Designing an antibody Fv against the ATP synthase epsilon chain

The target was the epsilon chain of ATP synthase from Candidatus Pelagibacterales, a subunit of the enzyme that makes most of the cell's ATP. The site poses a mixed chemical problem. Its strands present greasy side chains (I10, I15, I42, I43, F45, F73, V78 and L80), but acidic residues such as E8 and E71 sit among them. A binder must therefore cover oil and answer charge on the same surface. None of what follows has been tested at the bench: the structures and the outcomes alike are computed.

Target sequence: MEDNFKLEIISPEKIIFSDDCTMVTLPSYEGDMSLLKHHISIITFLRPGIIKIQKNNGNFEEFLVQDGTVEYFNDSLVVLSSSVINIKNVLKEFLDNLNKDTQNRLMDKDISDHDRYTLNHKLEVIKEIRV

The binder was an antibody Fv, a heavy-chain and a light-chain variable domain. Residues are numbered sequentially along each chain.

Starting design: VH: EVQLVQSGPELKKPGASVKVSCKASGYLFAYFPINWVRQAPGQGLEWMGWIRARYSELTYADDFKGRFVFSLDTSVSTAYLQISSLKAEDTAVYYCERFGPLGNWGQGTLVTVSS VL: DIQVTQSPSSLSASVGDRVTITCITSTDISISLNWYQQKPGKVPKLLISGASILQPGVPSRFSGSGSGTDFTLTISSLQPEDVATYYCLQIYNLTFTFGQGTKVEIK

A model of the two together, with the target as the first chain:
């Protein structure tokens, strides 16, 4: 009957989000990962991407992250991130700077194939955000 | 800026106790776990466990269940490691580390146990 | 109780050499592995999180790869400032385990 769990998204400076949710989709390095109540306990990491949240009241929220450490234990989901913003608050200037920084990193001649793949994925995420 | 500043070196006799402090600043102290890590002289890193005020989280590695006690004082953003019944093999540098993105380490606290 | 085996225990290489360090875990830990650098007399520093995520300020000559049980840290072109001991840490559950460490020296 109650198929909800607590989600908190926390930056070093402030609590970004805290509410009950029925499903959370996380941008994992092996593809998007959906979490529901009773998911196994894990610690994992986020690639740049969108956290998609289905709240207990039926509303949806989306957050752009550049990083994150994810903890799921005892029906509590905790995301610790140094770069997280609600999609509604993303400005074009922020995306432009993020795109420029990513493109500059791709110009590094010493970059590995794995890092190149990850940075190109980040560019695709940025491209899909409409402001 | 995130900083973890640990208490100074300690020289103790076997059987005594010591309490190492780790004062944090620049972030929401209660919401990020603090790891404790030991490094005996000339040896590698050993994970001792972690503690976080939020969710009342506390985990000790198996080898550190007993004489090693983690605690927090959130009013002064400080984590503590207490070691009782000190033994010579407890001689080590003890680090605190904030878990999460951009992880931060304290400078370490040398505890020396000798007769 | 996830065991971590790190190899080699030490290595000596010339400036410009490609250096490879491996960690093998006793069970599948997905990508839940960090790499740390500890220079002589210094505190450890996080280099790579989640097997492959290069931390800010870390030179791009460092890279991490692997998932499951086999993980690799690579320095594409060794520099004098890379002399350090390198550690992996498995963080799959709330019970973490360090590898034994790899001491990297310049010939």
């Amino acid at each position: 009957m109650e198929d909800n769990f607590k989600l908190e998204i926390i930056s070093p400076e402030k609590i970004i989000f805290s509410d009950d949710c029925t499903m959370v989709t996380l941008p994992s390095y092996e593809g998007d990962m959906s979490l529901l109540k009773h998911h196994i306990s894990i610690i994992t990491f986020l690639r740049p991407g969108i956290i998609k949240i289905q709240k207990n009241n039926g509303n949806f929220e989306e957050f752009l992250v550049q990083d994150g450490t994810v903890e799921y234990f005892n029906d509590s989901l905790v995301v610790l991130s140094s770069s997280v913003i609600n999609i509604k608050n993303v400005l074009k200037e922020f995306l432009d700077n993020l795109n420029k920084d990513t493109q500059n990193r791709l110009m590094d001649k010493d970059i590995s194939d794995h890092d190149r793949y990850t940075l190109n994925h980040k560019l695709e995420v940025i491209k899909e955000i409409r402001v | 800026e995130v900083q973890l500043v640990q208490s100074g070196p300690e020289l103790k006799k076997p059987g005594a106790s010591v309490k190492v402090s780790c004062k944090a600043s620049g972030y929401l102290f209660a919401y990020f776990p603090i790891n404790w890590v030991r490094q005996a002289p000339g040896q590698g890193l050993e994970w001792m466990g972690w503690i976080r005020a939020r969710y009342s989280e506390l985990t000790y590695a198996d080898d550190f269940k007993g004489r090693f006690v983690f605690s927090l004082d959130t009013s002064v953003s400080t984590a503590y490691l207490q070691i009782s019944s000190l033994k010579a093999e407890d001689t080590a540098v003890y680090y605190c580390e904030r878990f999460g993105p951009l992880g931060n380490w304290g400078q370490g606290t040398l505890v020396t146990v000798s007769s | 109780d996830i065991q971590v085996t790190q190899s080699p225990s030490s290595l000596s290489a010339s400036v410009g050499d490609r250096v490879t360090i491996t960690c093998i875990t006793s069970t599948d830990i997905s990508i839940s592995l960090n790499w740390y650098q500890q220079k002589p007399g210094k505190v450890p520093k996080l280099l790579i999180s989640g097997a492959s995520i290069l931390q800010p300020g870390v030179p791009s000559r460092f890279s991490g790869s692997g998932s499951g049980t086999d993980f690799t840290l690579t320095i594409s072109s060794l520099q004098p400032e890379d002399v350090a001991t390198y550690y992996c840490l498995q963080i799959y559950n709330l019970t973490f385990t360090f590898g034994q460490g790899t001491k990297v020296e310049i010939k």

In the starting model, heavy-chain F32 lay against target I10, S11, P12 and L80, while heavy-chain R52 and R54 formed salt bridges with target E71 and E8. On the other side, light-chain I31, I53 and I91 packed on target F45. This design was the first current lead, and each candidate below was compared with the lead of its moment.

The first candidate carried heavy-chain Y55->V + heavy-chain F99->H + light-chain L94->I, and it bound the target worse than the current lead, probably. Y55, in the second heavy-chain loop, had hydrogen-bonded to target E8 and packed on V78; V55 kept no steady contact. In the third loop, F99 gave up its packing on T69, and H99 hydrogen-bonded to E71 instead. Light-chain I94 still packed on F73, as L94 had. The lost tyrosine contacts may have mattered, but three changes made together cannot be separated. The lead stayed as it was.

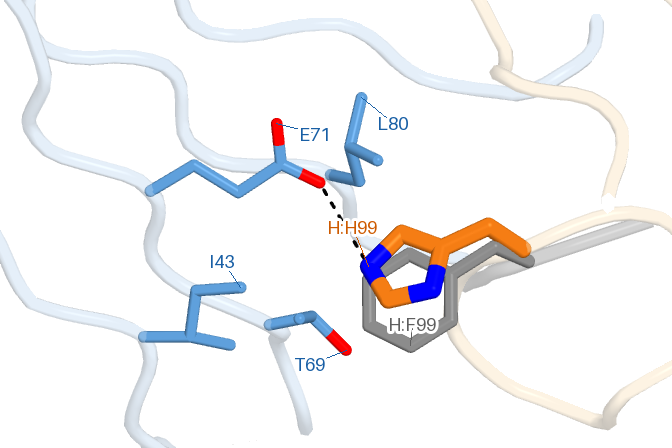
Close-up of heavy-chain F99->H, with the old side chain gray, the new one orange and target residues I43, T69, E71 and L80 blue. Dashes in these pictures mark polar contacts in a single prediction; some don't hold up in repeat predictions, and the text doesn't count them.

According to the prediction, the heavy-chain L28->E variant bound the target far worse than the current lead. L28, in the first heavy-chain loop, had shared a backbone-to-backbone hydrogen bond with target P12 and packed on E13 and K14. For E28 the model gave no reliable placement, so no new contacts can be read. A likely reason is charge: the change put a negative side chain where a greasy one had rested beside the acidic E13. The change was dropped.

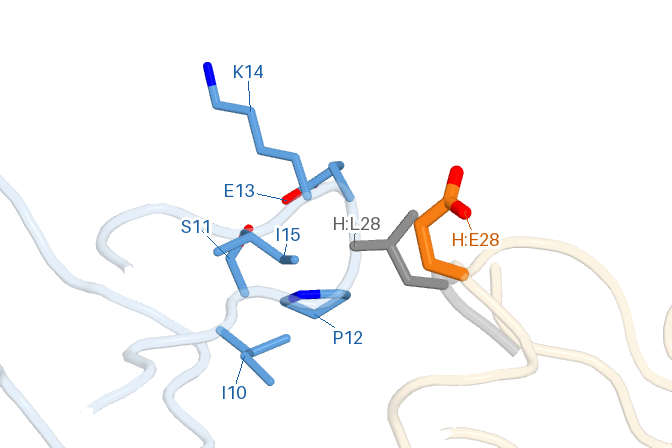
Close-up of heavy-chain L28->E, with target residues I10, S11, P12, E13, K14 and I15.

Next came light-chain I91->L, and here is how it turned out in the prediction: it bound the target better. Residue 91 sits in the third light-chain loop, and both the old isoleucine and the new leucine packed on target F45. The two side chains are equally greasy and differ only in shape. Elsewhere, heavy-chain Y55 gained packing on E8. These contacts explain little of the gain; leucine's shape may simply have suited F45 better. L91 was carried forward in the new lead.

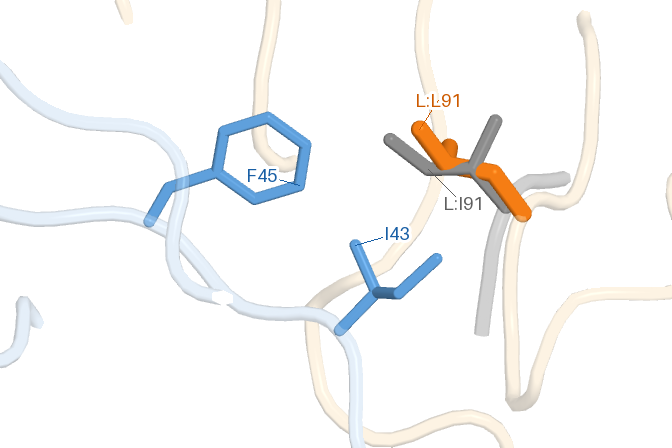
Close-up of light-chain I91->L, with target residues I43 and F45.

Heavy-chain F32->I: a worse binder, by prediction. F32, in the first heavy-chain loop, had covered target I10, S11, P12 and L80, whereas I32 reached only L80. Heavy-chain Y55 also lost its packing on E8 and V78, and P101 its packing on S81. Isoleucine is greasy too, so the likely shortfall was size: it is smaller than phenylalanine and lacks the flat ring. F32 was kept.

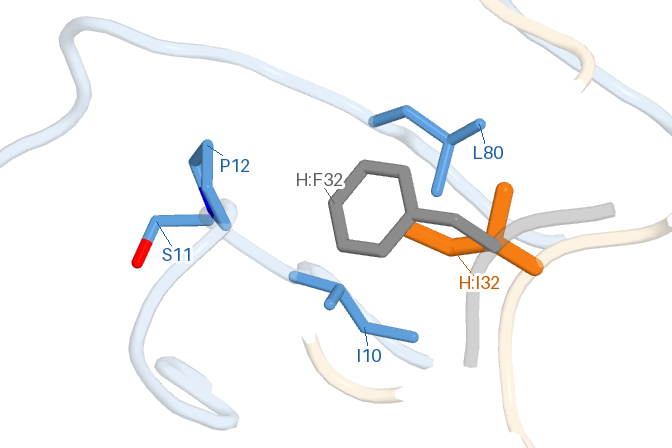
Close-up of heavy-chain F32->I, with target residues I10, S11, P12 and L80.

With light-chain S52->I + I53->N + F96->Y in place, the binder appeared, in the model, to underperform the current lead. In the second light-chain loop, S52 had hydrogen-bonded to target H114 and packed on it; I52 packed on H114 and Y29, with its backbone now hydrogen-bonding to H114. N53 still packed on Y29 and added a hydrogen bond to it. In the third loop, Y96 packed on I43 just as F96 had. On paper, little was lost, so the contacts do not explain the result. The lead did not change.

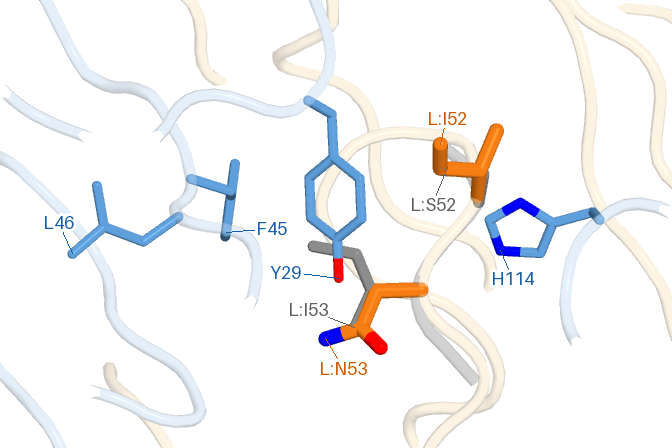
Close-up of light-chain S52->I and I53->N, with target residues Y29, F45, L46 and H114.

Were the binder to undergo heavy-chain L28->V + heavy-chain P101->L + light-chain N93->T, its complex with the target was predicted to form more readily. V28 kept the backbone hydrogen bond with target P12 and the packing on E13, though not that on K14. In the third heavy-chain loop, P101 had touched D67, G68, L80 and S81; L101 lay on P12, S81 and S82. Light-chain residue 93 made only glancing contact before and after. Heavy-chain G100 also gained a backbone hydrogen bond to T69, and Y31 gained packing on K14, while F32 lost I10. The new backbone bond may have helped, but the gain belongs to the set. All three changes entered the new lead.

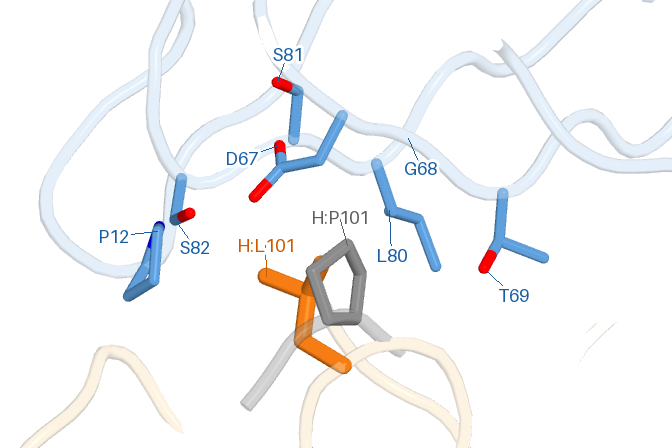
Close-up of heavy-chain P101->L, with target residues P12, D67, G68, T69, L80, S81 and S82.

The heavy-chain Y31->D + P33->Q + E57->A variant bound the target far worse, probably. Y31 had packed on target I10, K14 and I15, P33 had only brushed E71 and L80, and E57 had sat near E71, a neighbor of like charge. The model found no trustworthy position for any of the replacements. Trading an aromatic ring for a charged side chain beside two isoleucines is a plausible cause, but the variant does not isolate it. The lead was unchanged.

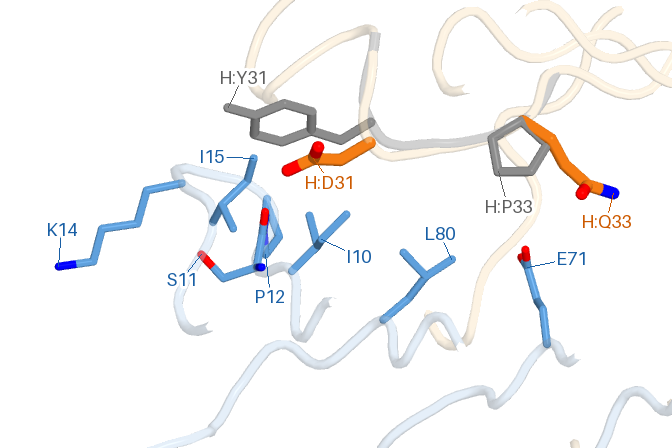
Close-up of heavy-chain Y31->D and P33->Q, the variant laid onto the earlier design's pose, with target residues I10, S11, P12, K14, I15, E71 and L80.

According to the prediction, the light-chain Y92->R variant bound the target better than the current lead. Y92, in the third light-chain loop, had packed on target I42 and shared a backbone-to-backbone hydrogen bond with I43. R92 kept both contacts, and its side chain added a salt bridge with E30 and a hydrogen bond to the backbone of I43. Heavy-chain F99 also gained packing on E71. The natural inference is that a positive charge suited the spot beside acidic E30. R92 joined the lead.

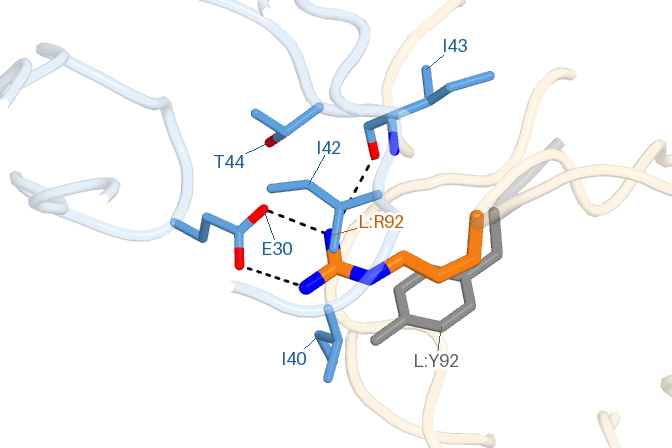
Close-up of light-chain Y92->R, with target residues E30, I40, I42, I43 and T44.

The next candidate combined heavy-chain F32->N + heavy-chain L101->I + light-chain R92->E, and the prediction was plain: it bound the target far worse. F32 had packed on target S11, P12 and L80, L101 on P12, L80 and S81, and R92 had held its salt bridge with E30. No dependable placement emerged for the three new residues. A glutamate at 92 would bring like charge towards E30, which may have contributed, though the blame cannot be divided. None of the three was kept.

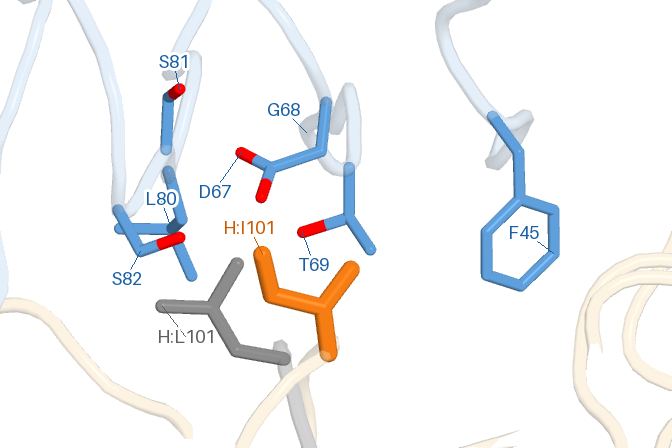
Close-up of heavy-chain L101->I, with target residues F45, D67, G68, T69, L80, S81 and S82.

Light-chain G50->Y: a far worse binder, by prediction. G50, in the second light-chain loop, had only skimmed target F45, and the model could not settle on a pose for Y50. Glycine has no side chain and tyrosine has a large one, so crowding is the likely trouble. G50 remained.

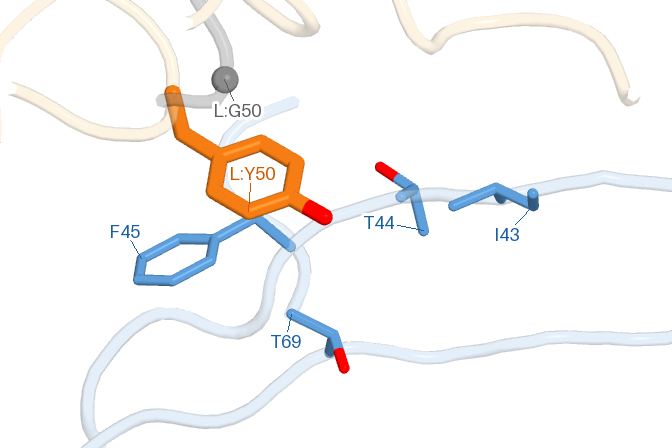
Close-up of light-chain G50->Y, with target residues I43, T44, F45 and T69.

With heavy-chain V28->P + R52->K + G100->L in place, the binder appeared, in the model, to fall far short of the current lead. P28 packed on target P12 but lost the backbone hydrogen bond there and the packing on E13. K52 preserved the salt bridge with E71. L100 packed on I43, T69 and L80, yet the backbone hydrogen bond from residue 100 to T69 was gone. Heavy-chain Y27, Y31 and F32 each lost a contact as well. Losing two backbone hydrogen bonds may have outweighed the added packing, but the changes were not tested apart. The lead stood.

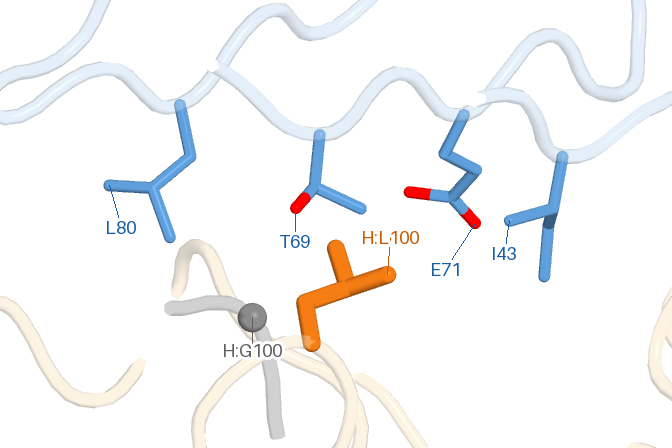
Close-up of heavy-chain G100->L, with target residues I43, T69, E71 and L80.

Were the binder to undergo heavy-chain Y27->L + heavy-chain P33->D + light-chain R92->F, its complex with the target was predicted to form far less readily. Y27 had packed on target P12, P33 had lightly touched E71 and L80, and R92 had paired with E30. The variant's own contacts could not be read with any confidence. Phenylalanine has no charge to offer E30, which may be part of the loss, but only part of a triple change. The lead was retained.

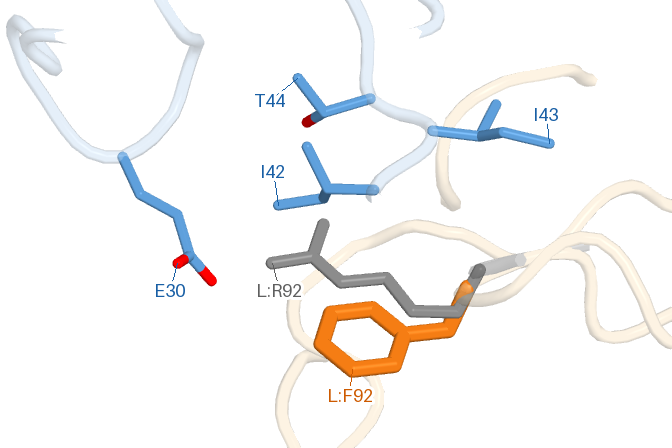
Close-up of light-chain R92->F, with target residues E30, I42, I43 and T44.

The light-chain I31->Y variant bound the target worse, probably. I31, in the first light-chain loop, had packed on target Y29, E30 and F45; Y31 kept only E30. Other contacts slipped too: heavy-chain W50 left F73, heavy-chain F99 left E71, and the R92 side chain lost its hydrogen bond to the backbone of I43. Tyrosine is larger and more polar than isoleucine, and probably fitted this spot less well. I31 was kept.

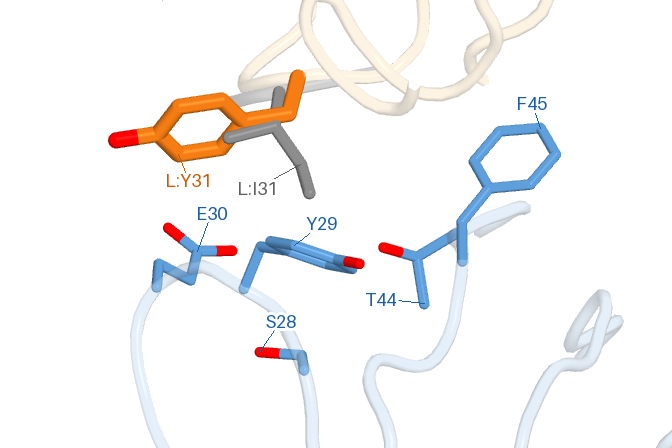
Close-up of light-chain I31->Y, with target residues S28, Y29, E30, T44 and F45.

According to the prediction, the heavy-chain F32->D variant bound the target far worse than the current lead. F32 had been resting on target S11, P12 and L80, and D32 could not be placed with confidence. The inference is simple: a small, charged side chain is a poor substitute for a greasy ring against proline and leucine. F32 stayed.

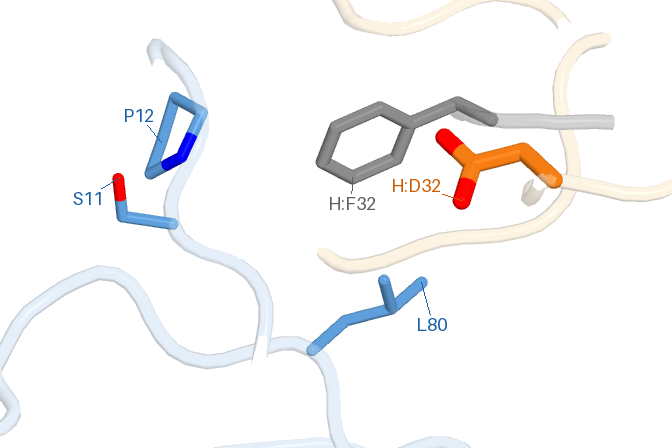
Close-up of heavy-chain F32->D, with target residues S11, P12 and L80.

For heavy-chain Y31->F, the prediction came out level: it bound the target about the same. F31 packed on target I10, K14 and I15 exactly as Y31 had, and the only listed loss was the packing of heavy-chain R54 on I15. The two side chains differ by one hydroxyl group, which had made no recorded hydrogen bond to the target, so its removal probably cost little. With no gain predicted, Y31 stayed in the lead.

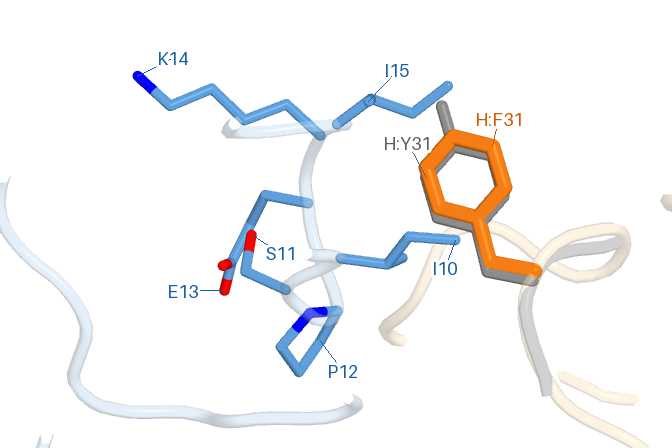
Close-up of heavy-chain Y31->F, with target residues I10, S11, P12, E13, K14 and I15.

Heavy-chain G100->Q: a worse binder, by prediction. G100 had given a backbone hydrogen bond to target T69. Q100 lost it, though the new side chain packed on T69 and L80 and hydrogen-bonded to E71. Those additions apparently did not repay the lost backbone bond, or the cost of fitting a side chain where there had been none. G100 was kept.

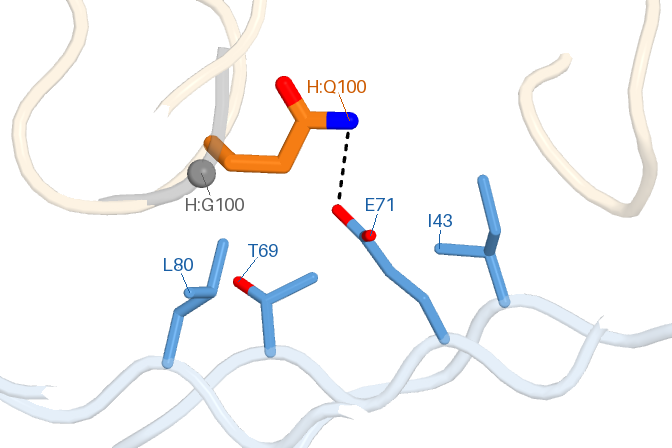
Close-up of heavy-chain G100->Q, with target residues I43, T69, E71 and L80.

With heavy-chain G100->W in place, the binder appeared, in the model, to underperform the current lead by a wide margin. W100 packed on target P12, L80, S81 and S82, but the backbone hydrogen bond to T69 disappeared, heavy-chain Y27 lost P12, and L101 lost both P12 and S81. The bulky ring seems to have displaced its neighbors' contacts rather than added to them. The lead again held.

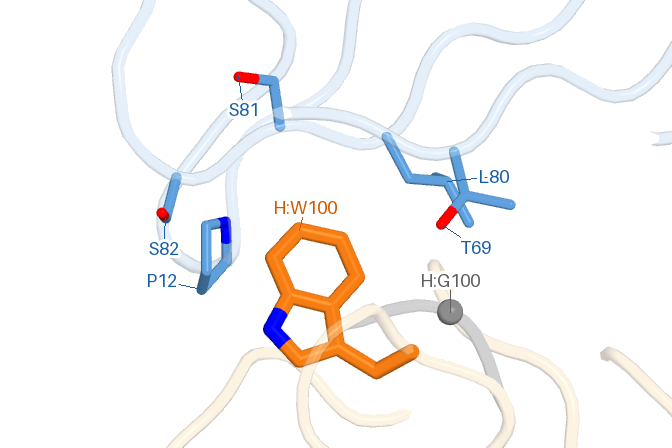
Close-up of heavy-chain G100->W, with target residues P12, T69, L80, S81 and S82.

The best design overall was therefore the lead that had stood since light-chain Y92->R. It differs from the start by heavy-chain L28->V and P101->L and light-chain I91->L, Y92->R and N93->T, and it was predicted to bind far better than the starting design.

Final design: VH: EVQLVQSGPELKKPGASVKVSCKASGYVFAYFPINWVRQAPGQGLEWMGWIRARYSELTYADDFKGRFVFSLDTSVSTAYLQISSLKAEDTAVYYCERFGLLGNWGQGTLVTVSS VL: DIQVTQSPSSLSASVGDRVTITCITSTDISISLNWYQQKPGKVPKLLISGASILQPGVPSRFSGSGSGTDFTLTISSLQPEDVATYYCLQLRTLTFTFGQGTKVEIK

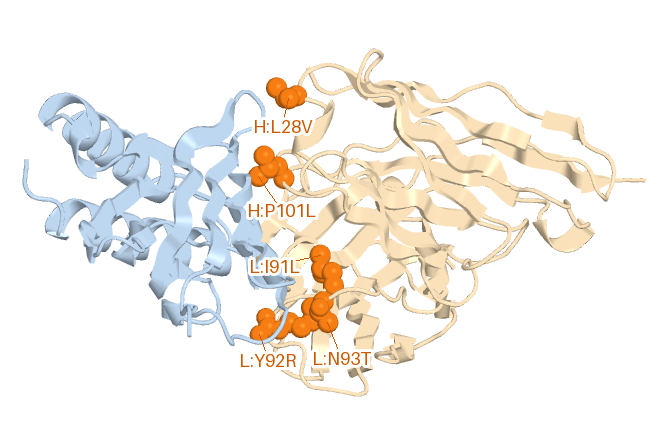
The whole final complex, with the target pale blue, the binder pale orange and the side chains that differ from the start shown as orange spheres.

What does this target want from a binder? The predictions favor a greasy, aromatic first heavy-chain loop. Position 32 wants phenylalanine against P12 and L80: isoleucine was worse and aspartate far worse. Position 31 accepts tyrosine or phenylalanine beside I10 and I15. Position 28 suits a modest greasy residue such as valine or leucine, and glutamate should be avoided there. In the third heavy-chain loop, position 100 is best left as glycine, whose backbone meets T69; glutamine and tryptophan both lost ground. Leucine at 101 came in with a winning set, so its own share is unknown.

On the light chain, the predictions favor leucine at 91 against F45, isoleucine at 31 against Y29 and F45, and glycine at 50, where tyrosine fared far worse. Position 92 favors arginine, which can pair with E30; glutamate and phenylalanine there appeared only in losing combinations. Heavy-chain R52 and R54 answer the acidic E71 and E8, and keeping them positive is sensible, though no change isolated their worth. Above all, the predictions advise against putting acidic side chains on the greasy patches, or bulk where glycine fits, and they show that extra contacts alone do not guarantee a better predicted binder.